The site on the Burkholderiales phage tail assembly chaperone poses a problem of mixed chemistry. Its helices and loops place hydrophobic side chains among charged and polar ones, so an antibody must cover nonpolar surface without leaving buried polar groups unpaired.

Target sequence: MAKLTLQPKPEFKGTVEIPSAGDGLVTIEVTFIHRTKTQLDEFIKTRTGVDDHVSFMDMVSGWDLKDKFNEDNVKLLLENYISAAQVTFQRYVALLVDGKAKN

Starting antibody Fv: VH: QVQLVESGGGVVQPGRSLRLSCAASGFTFSKYYMHWVRQTPDRGLEWVAIILLNDAPTFYADSVKGRFTISRDNYKNTLYLQMNSLRAEDTAVYFCARSLPFFASYGYLDYWGQGTLVTVSS VL: DIQMTQSPSTLSASVGDRVTITCRASQSIKKEVAWYQQKPGKAPKLLIYKTSILHTGVPSRFSGSGSGTEFTLTISGLQPDDFVTYYCLQTLTDPTFGQGTKVEIK

Structure prediction before any mutation:
């Protein structure tokens, strides 16, 4: 019988593979904010019309980059890596729903 | 060029089941959200369901929740709709459609299939 | 659910006319509207998304505007192929369509 607590930790770590021109896929580690099913459904349904950096920081509370995790540096990441927000979102949902690692 | 081709429509009795398929080609299927939308002459267009890039999450219109299941097979580039406990009001042309998976967008439906007719009657 | 009320239901016009179709949302949907054209027996075709952005290959005679709760599709200089049905779609939440506007030749 697997050990499972009914109240998971408020945060969890995961890896995200970010497309980088000239470097292929670059892996970073981020700290994700845990969401229940109801919270995740609400999060997904309300993303339209919200700026990407706002949504990113509602999923992610930290990273393993040398740069400080803050709004300005999140905006810079998303400006310079066009797919970063989308691939982070895909990974967040995958980890919450079925725990799959991205290949 | 993007192609979506639905199949599996037909005539069924109320209470029975039917499974629709949508074959996708001309794009990287696994990178798009997929939808089912249905249409009748008197009710117009009605969104039915969405599936994100993986097998889940899925979301449904209230009119089909609990009876229909959307699924996808990214290896076969195929979208499915399992329709259980069919009712007369489910009679419609069923379209599959895709949307771009923009992070901050539920998505607009940029390409549609030709549709497949489902008729539910005694 | 957000309701989309489309008007008029039917519109009579001549080739070369300028016509406007309106959709009203039951609550603010910001700029999250798309417009579709549907020819008889065919699937809908995307014309405009995010209120005013033309989809690839759509002629410039189609334009869109609006925000919040009221949105318009304008066709400047109707062509013979434009006498078909048009739908709006809100995409802020679970998608909902307007009931359609049929553009008929006068």
């Amino acid at each position: 019988m697997a050990k499972l607590t009914l109240q998971p930790k408020p945060e969890f770590k995961g890896t995200v593979e970010i497309p980088s021109a000239g470097d292929g896929l670059v892996t970073i580690e981020v700290t994700f904010i845990h969401r229940t099913k109801t919270q995740l459904d609400e999060f997904i349904k309300t993303r339209t019309g919200v700026d990407d950096h706002v949504s990113f920081m509602d999923m992610v509370s930290g990273w393993d980059l040398k740069d400080k995790f803050n709004e300005d540096n999140v905006k810079l990441l998303l400006e310079n890596y066009i797919s970063a927000a989308q691939v982070t979102f895909q990974r967040y949902v995958a980890l919450l729903v079925d725990g799959k690692a991205k290949n | 060029q993007v192609q979506l081709v639905e199949s599996g429509g037909g005539v069924v009795q109320p209470g029975r089941s039917l499974r629709l398929s949508c074959a996708a080609s001309g794009f990287t299927f696994s990178k798009y959200y997929m939808h089912w939308v249905r249409q009748t002459p008197d009710r117009g267009l009605e969104w039915v369901a969405i599936i994100l890039l993986n097998d889940a999450p899925t979301f449904y219109a209230d009119s089909v929740k609990g009876r229909f299941t959307i699924s996808r097979d990214n290896y076969k580039n195929t979208l499915y709709l399992q329709m259980n406990s069919l009712r007369a009001e489910d009679t419609a042309v069923y379209f599959c459609a895709r949307s771009l998976p923009f992070f901050a967008s539920y998505g607009y439906l940029d390409y549609w299939g030709q549709g497949t007719l489902v008729t539910v009657s005694s | 659910d957000i309701q989309m009320t489309q008007s008029p239901s039917t519109l009579s016009a001549s080739v070369g006319d300028r016509v406007t179709i309106t959709c009203r949302a039951s609550q603010s949907i910001k700029k999250e509207v798309a417009w579709y054209q549907q020819k008889p027996g065919k699937a809908p075709k995307l014309l405009i998304y995010k209120t005013s952005i033309l989809h690839t290959g759509v002629p410039s005679r189609f334009s869109g505007s609006g925000s919040g709760t009221e949105f318009t599709l304008t066709i400047s200089g109707l062509q013979p192929d434009d006498f078909v049905t048009y739908y709006c779609l809100q995409t802020l939440t679970d998608p909902t369509f307007g009931q359609g506007t049929k553009v008929e030749i006068k």

Every structure here is a computational estimate, as is every gain, loss or neutral result; none is measured. Numbering is sequential along each chain. Antibody residues are marked heavy or light, and each mutant is compared with the parent, the best design up to that point.

## Heavy L52S/light E32R

The heavy L52S/light E32R mutant ranks far worse than the parent. In the parent, heavy L52 in CDR-H2 lies against target I44 and F89, while light E32 in CDR-L1 rests on target T48. The mutant has no reliable pose. Serine probably leaves the hydrophobic pair poorly covered, and arginine brings positive charge toward the loop containing target R47, but the two effects cannot be separated.

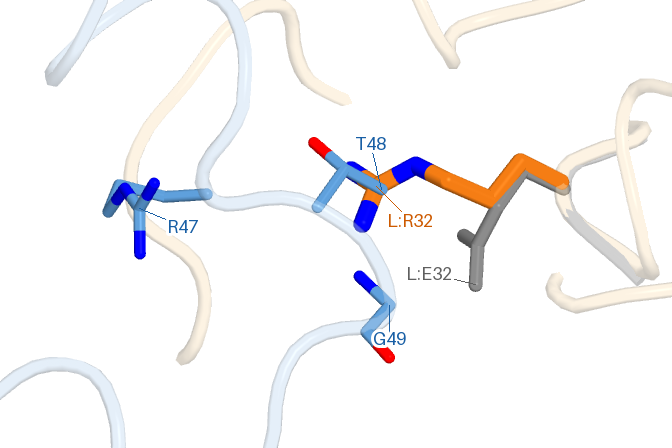
Light E32R, laid onto the parent's pose, is shown near target R47, T48 and G49, with the old side chain gray, the new one orange and target residues blue. Each close-up shows one of several predicted models, with close polar atoms joined by dashes; a bond that most other predictions lack is treated as absent in the text.

## Heavy A104G/light T93G

Heavy A104G/light T93G is inferior by the score. Heavy A104 in CDR-H3 contacts target R47 and forms a backbone-to-backbone hydrogen bond with target T48, whereas light T93 has no consistent contact. The mutant cannot be placed with confidence. Glycine removes the alanine methyl group and may loosen both antibody loops, so either replacement could contribute.

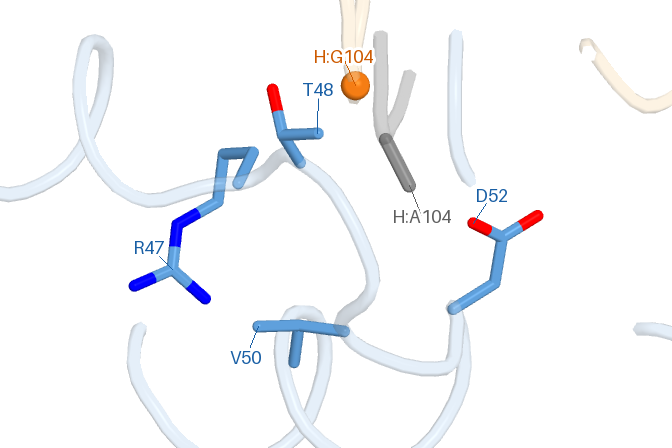
Heavy A104G is shown with target R47, T48, V50 and D52.

## Heavy F103V/light D94E

With heavy F103V/light D94E, the design ranks far worse. Heavy F103 in CDR-H3 sits among target D52, S55, M59, A85 and F89, and its backbone hydrogen-bonds to target Q86. Light D94 in CDR-L3 forms a salt bridge with target K45. The new contacts are uncertain. Valine is probably too short to fill the ring's space, although glutamate, which keeps the charge but extends its reach, may also matter.

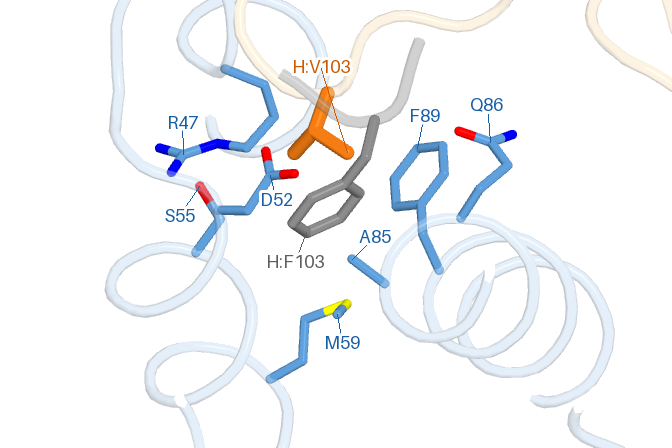
Heavy F103V, overlaid on the parent's pose, appears among target D52, S55, M59, A85 and F89.

## Heavy Y106I

Heavy Y106I ranks about level with the parent and is not retained. The backbone of this CDR-H3 tyrosine hydrogen-bonds to target T48, while the isoleucine makes no persistent contact. The salt bridge from light D94 to target K45 also disappears. The unchanged rank suggests that neither interaction is essential.

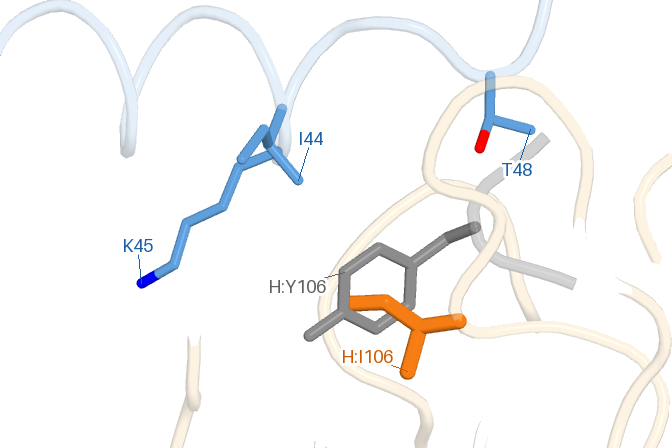
Heavy Y106I is drawn beside target I44, K45 and T48.

## Heavy A104S

On its own, heavy A104S ranks worse. The alanine meets target R47 and the backbone of T48, but the serine mutant yields no dependable pose for comparison. A hydroxyl needs a hydrogen-bond partner to offset the water it sheds, and it may not find one in this parent's arrangement of CDR-H3.

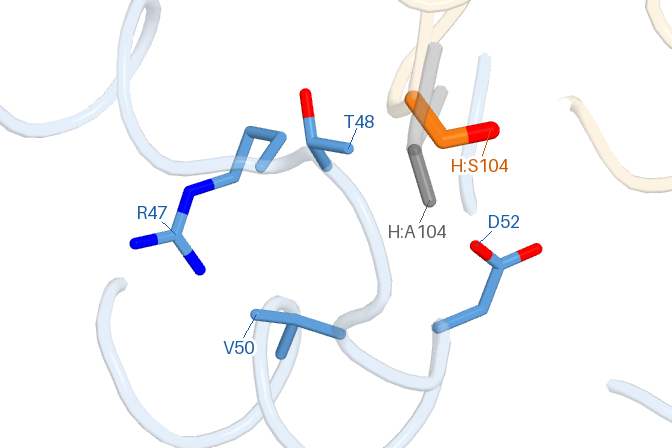
Heavy A104S appears with target R47, T48, V50 and D52.

## Heavy F103I/A104P

Heavy F103I/A104P is inferior to the parent by the score. The original pair spans the site from target A85 and F89 to R47 and T48, and the mutant's placement is unresolved. Isoleucine remains hydrophobic but lacks a flat ring, while proline restricts the backbone and removes its amide hydrogen. Either could disturb the fit of CDR-H3.

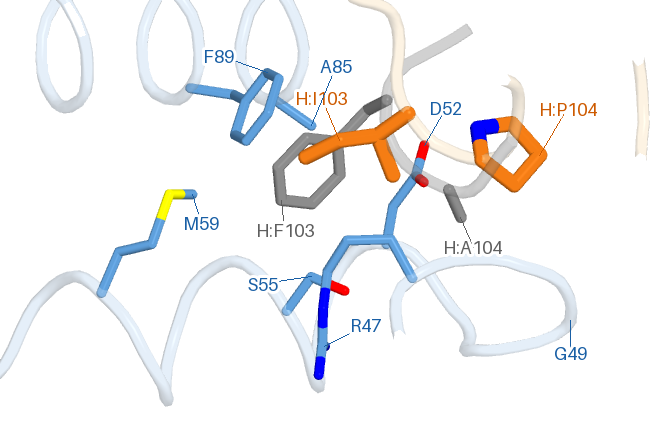
Heavy F103I/A104P is shown with target R47, G49, D52, S55, M59, A85 and F89.

## Heavy F59A

The single replacement heavy F59A ranks worse. In CDR-H2, heavy F59 lies across target D41, I44 and K45 on one face of a helix. No trustworthy pose emerges with alanine. The ring can cover both the isoleucine and the aliphatic parts of its charged neighbours, and the loss of that coverage is the likely cost.

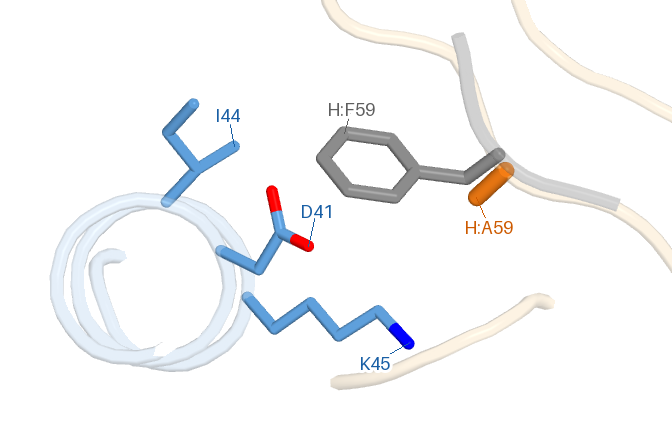
Heavy F59A is superimposed on the parent's pose beside target D41, I44 and K45.

## Heavy A104G/S105N

By the score, heavy A104G/S105N is inferior. Heavy A104 engages target R47 and T48, which heavy S105 only grazes, and the mutant's contacts cannot be assigned. Both mutants with glycine at heavy 104 rank worse, consistent with a need for a side chain or a less flexible backbone there, but neither isolates that replacement.

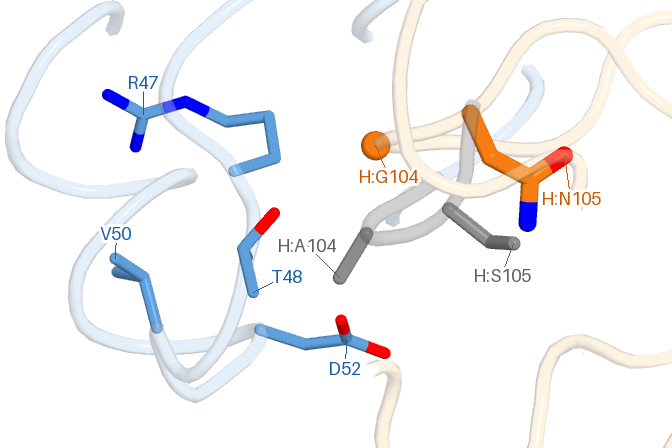
Heavy A104G/S105N is drawn with target R47, T48, V50 and D52.

## Heavy L52V/F59L

Heavy L52V/F59L ranks worse than the parent. Both original residues touch target I44, with heavy L52 also reaching target F89 and heavy F59 reaching target D41 and K45. The mutant has no settled pose. Both replacements are hydrophobic but smaller, which suggests that reach and shape matter at one or both positions.

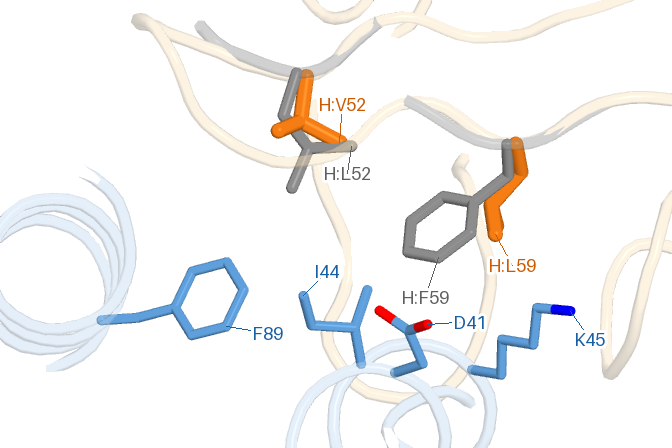
Heavy L52V/F59L, laid onto the parent's pose, is shown with target D41, I44, K45 and F89.

## Heavy F102S/light K30L

Heavy F102S/light K30L is far inferior by the score. Heavy F102 in CDR-H3 only brushes target Q86, and light K30 in CDR-L1 is similarly peripheral at target T48 and G49. The mutant cannot be positioned reliably. One replacement removes a ring and the other a charge, but such slight contacts do not explain so large a drop.

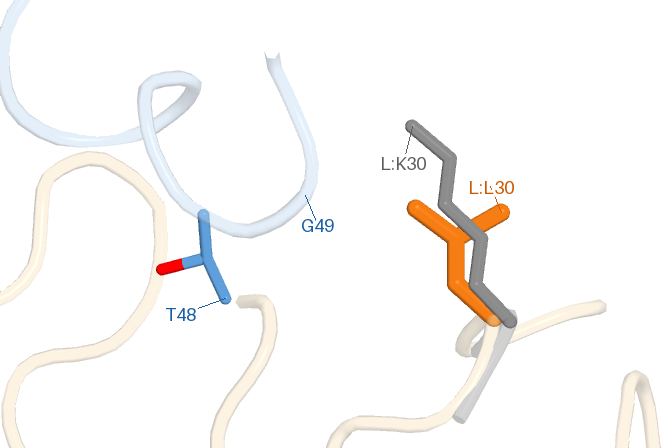
Light K30L is overlaid on the parent's pose near target T48 and G49.

## Heavy L53F

Heavy L53F ranks better and succeeds the starting design as the parent. The CDR-H2 leucine contacts only target Q90, whereas phenylalanine extends across target F89, Q90 and V93. The larger ring appears to cover more of this helix's hydrophobic face. The gain comes despite the loss of the hydrogen bond between the heavy F103 backbone and target Q86.

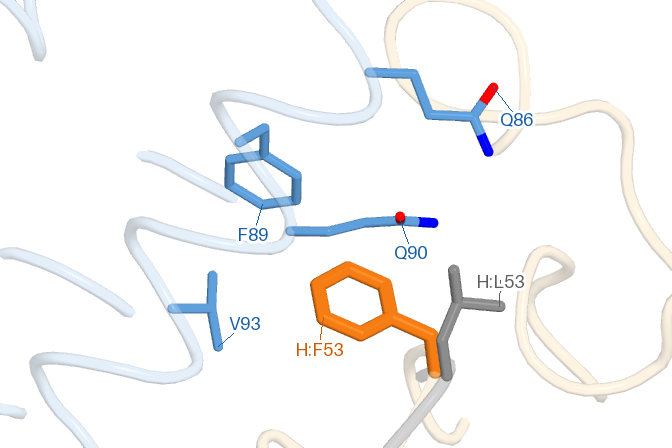
Heavy L53F is shown against target Q86, F89, Q90 and V93.

## Heavy F53Q/F102W

Against the new parent, heavy F53Q/F102W ranks worse. Glutamine keeps the contact with target Q90 but gives up F89 and V93. Heavy F102 rests on target F89 in this parent, while tryptophan only skims target Q86. Light L92 regains a contact with target T48. Reduced coverage around target F89 is a plausible cause, and both replacements may share in it.

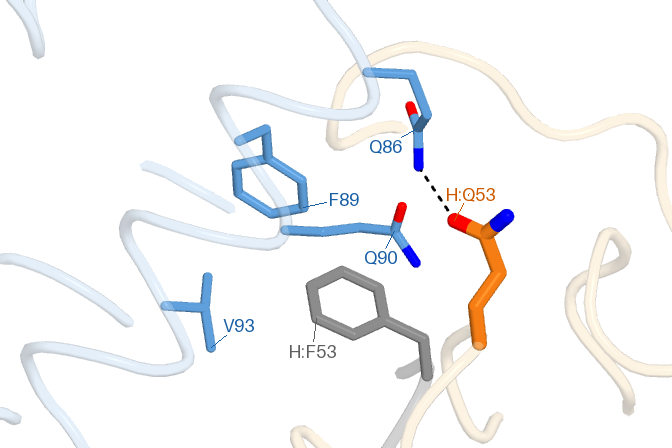
Heavy F53Q appears with target Q86, F89, Q90 and V93.

## Heavy F102L

Heavy F102L is comparable by the score, so the parent stands. Leucine loses the ring's contact with target F89 and forms no lasting substitute, while light L92 picks up target T48. An aromatic ring at heavy 102 therefore seems dispensable in this background, at least when the side chain stays hydrophobic.

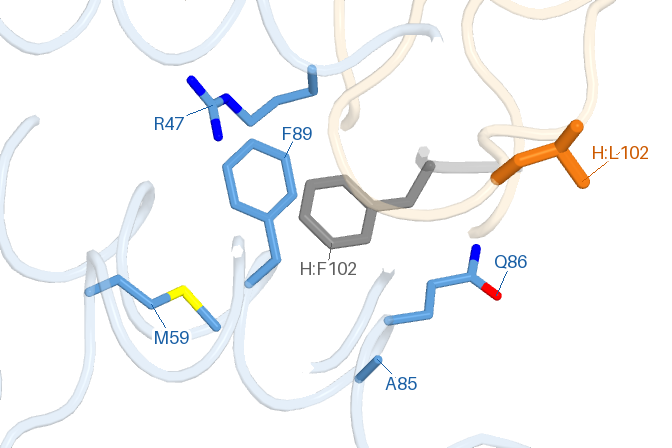
Heavy F102L is drawn with target R47, M59, A85, Q86 and F89.

## Heavy A104S/Y106I

Heavy A104S/Y106I is far superior by the score, and both replacements are carried forward. In this parent, heavy A104 no longer holds a stable contact, whereas serine lightly touches target R47, T48, G49, V50 and D52. Heavy Y106 grazes target T48, and isoleucine grazes both I44 and T48. Nearby, heavy F103 leaves target D52, settles against Q86 and recovers its backbone hydrogen bond to that residue.

In the starting design, heavy A104S alone ranks worse and heavy Y106I is neutral. The benefit thus appears to depend on their pairing, on heavy F53, or on both. CDR-H3 may shift so that a small hydroxyl suits the polar target loop, although the light new contacts do not fully explain the size of the gain.

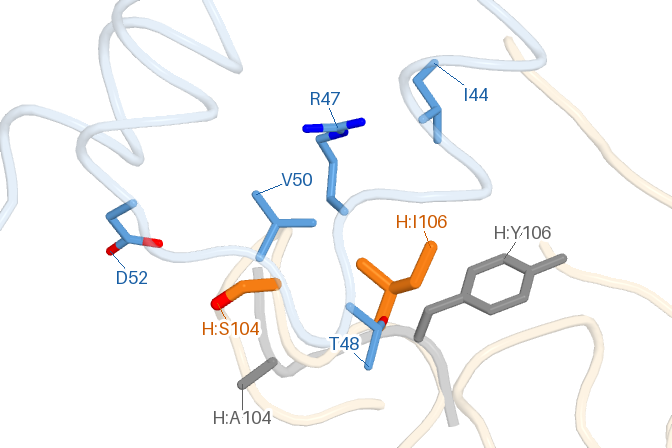
Heavy A104S/Y106I is shown with target I44, R47, T48, V50 and D52.

## Heavy Y33M/light T91V

The heavy Y33M/light T91V mutant ranks better and is retained. Heavy Y33 in CDR-H1 has marginal contact with target Q86 and F89, and methionine has no consistent contact. Light 91 in CDR-L3 just reaches target T48 as either threonine or valine. Heavy L52 gains a contact with target V93, which suggests an indirect adjustment in packing, but neither replacement can be credited alone.

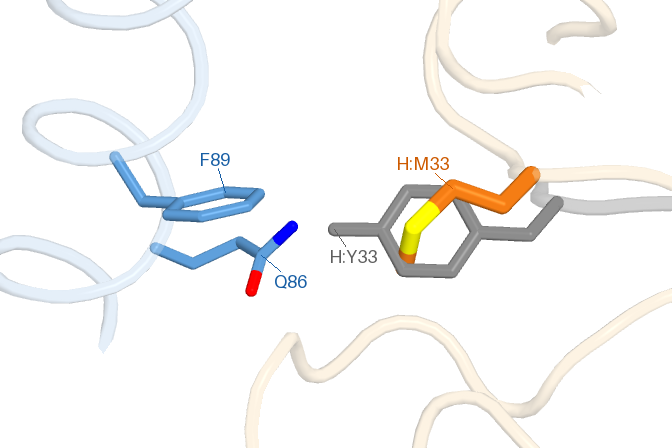
Heavy Y33M appears near target Q86 and F89.

## The resulting design and the site's preferences

The best design carries heavy Y33M/L53F/A104S/Y106I and light T91V, and it ranks far better than the start.

Final sequence: VH: QVQLVESGGGVVQPGRSLRLSCAASGFTFSKYMMHWVRQTPDRGLEWVAIILFNDAPTFYADSVKGRFTISRDNYKNTLYLQMNSLRAEDTAVYFCARSLPFFSSIGYLDYWGQGTLVTVSS VL: DIQMTQSPSTLSASVGDRVTITCRASQSIKKEVAWYQQKPGKAPKLLIYKTSILHTGVPSRFSGSGSGTEFTLTISGLQPDDFVTYYCLQVLTDPTFGQGTKVEIK

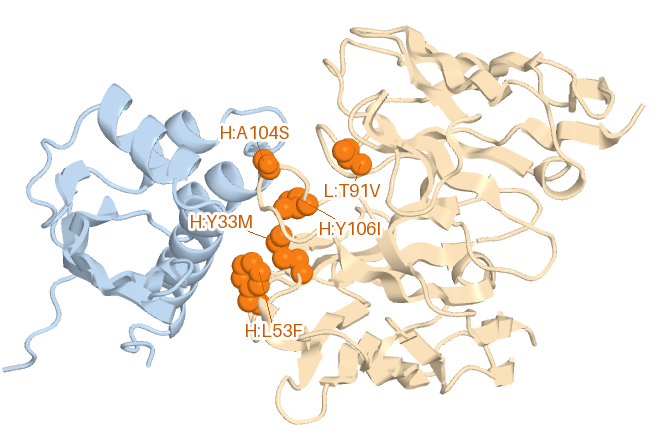
The whole final complex is shown with the target pale blue, the antibody pale orange and the side chains that differ from the start as orange spheres.

The final interface is confidently predicted and rests mainly on CDR-H2 and CDR-H3. Heavy L52 bridges target I44, F89 and V93, and heavy F53 covers target F89 and Q90. Heavy P57 meets target I44, V93 and V97, while heavy F59 lies along target D41, I44 and K45. Heavy F103 sits among target R47, S55, A85, Q86 and F89. The backbones of heavy F103 and S30 hydrogen-bond to target Q86 and Q90, respectively, and light E32 contacts target T48 and G49.

The predictions favor broad hydrophobic coverage of the helices, with leucine at heavy 52 and phenylalanine at heavy 53, 59 and 103. Beside the target loop, they favor serine at heavy 104 in combination with heavy I106 and F53. Heavy M33 and light V91 are favored as a pair, and heavy 102 accepts phenylalanine or leucine. The predictions disfavor trimming heavy F59 to alanine. On the less certain evidence of double mutants, they also disfavor smaller or polar side chains at heavy 52 and 53, branched aliphatic ones at heavy 103, glycine or proline at heavy 104, charge reversal at light 32, and heavy F102S/light K30L.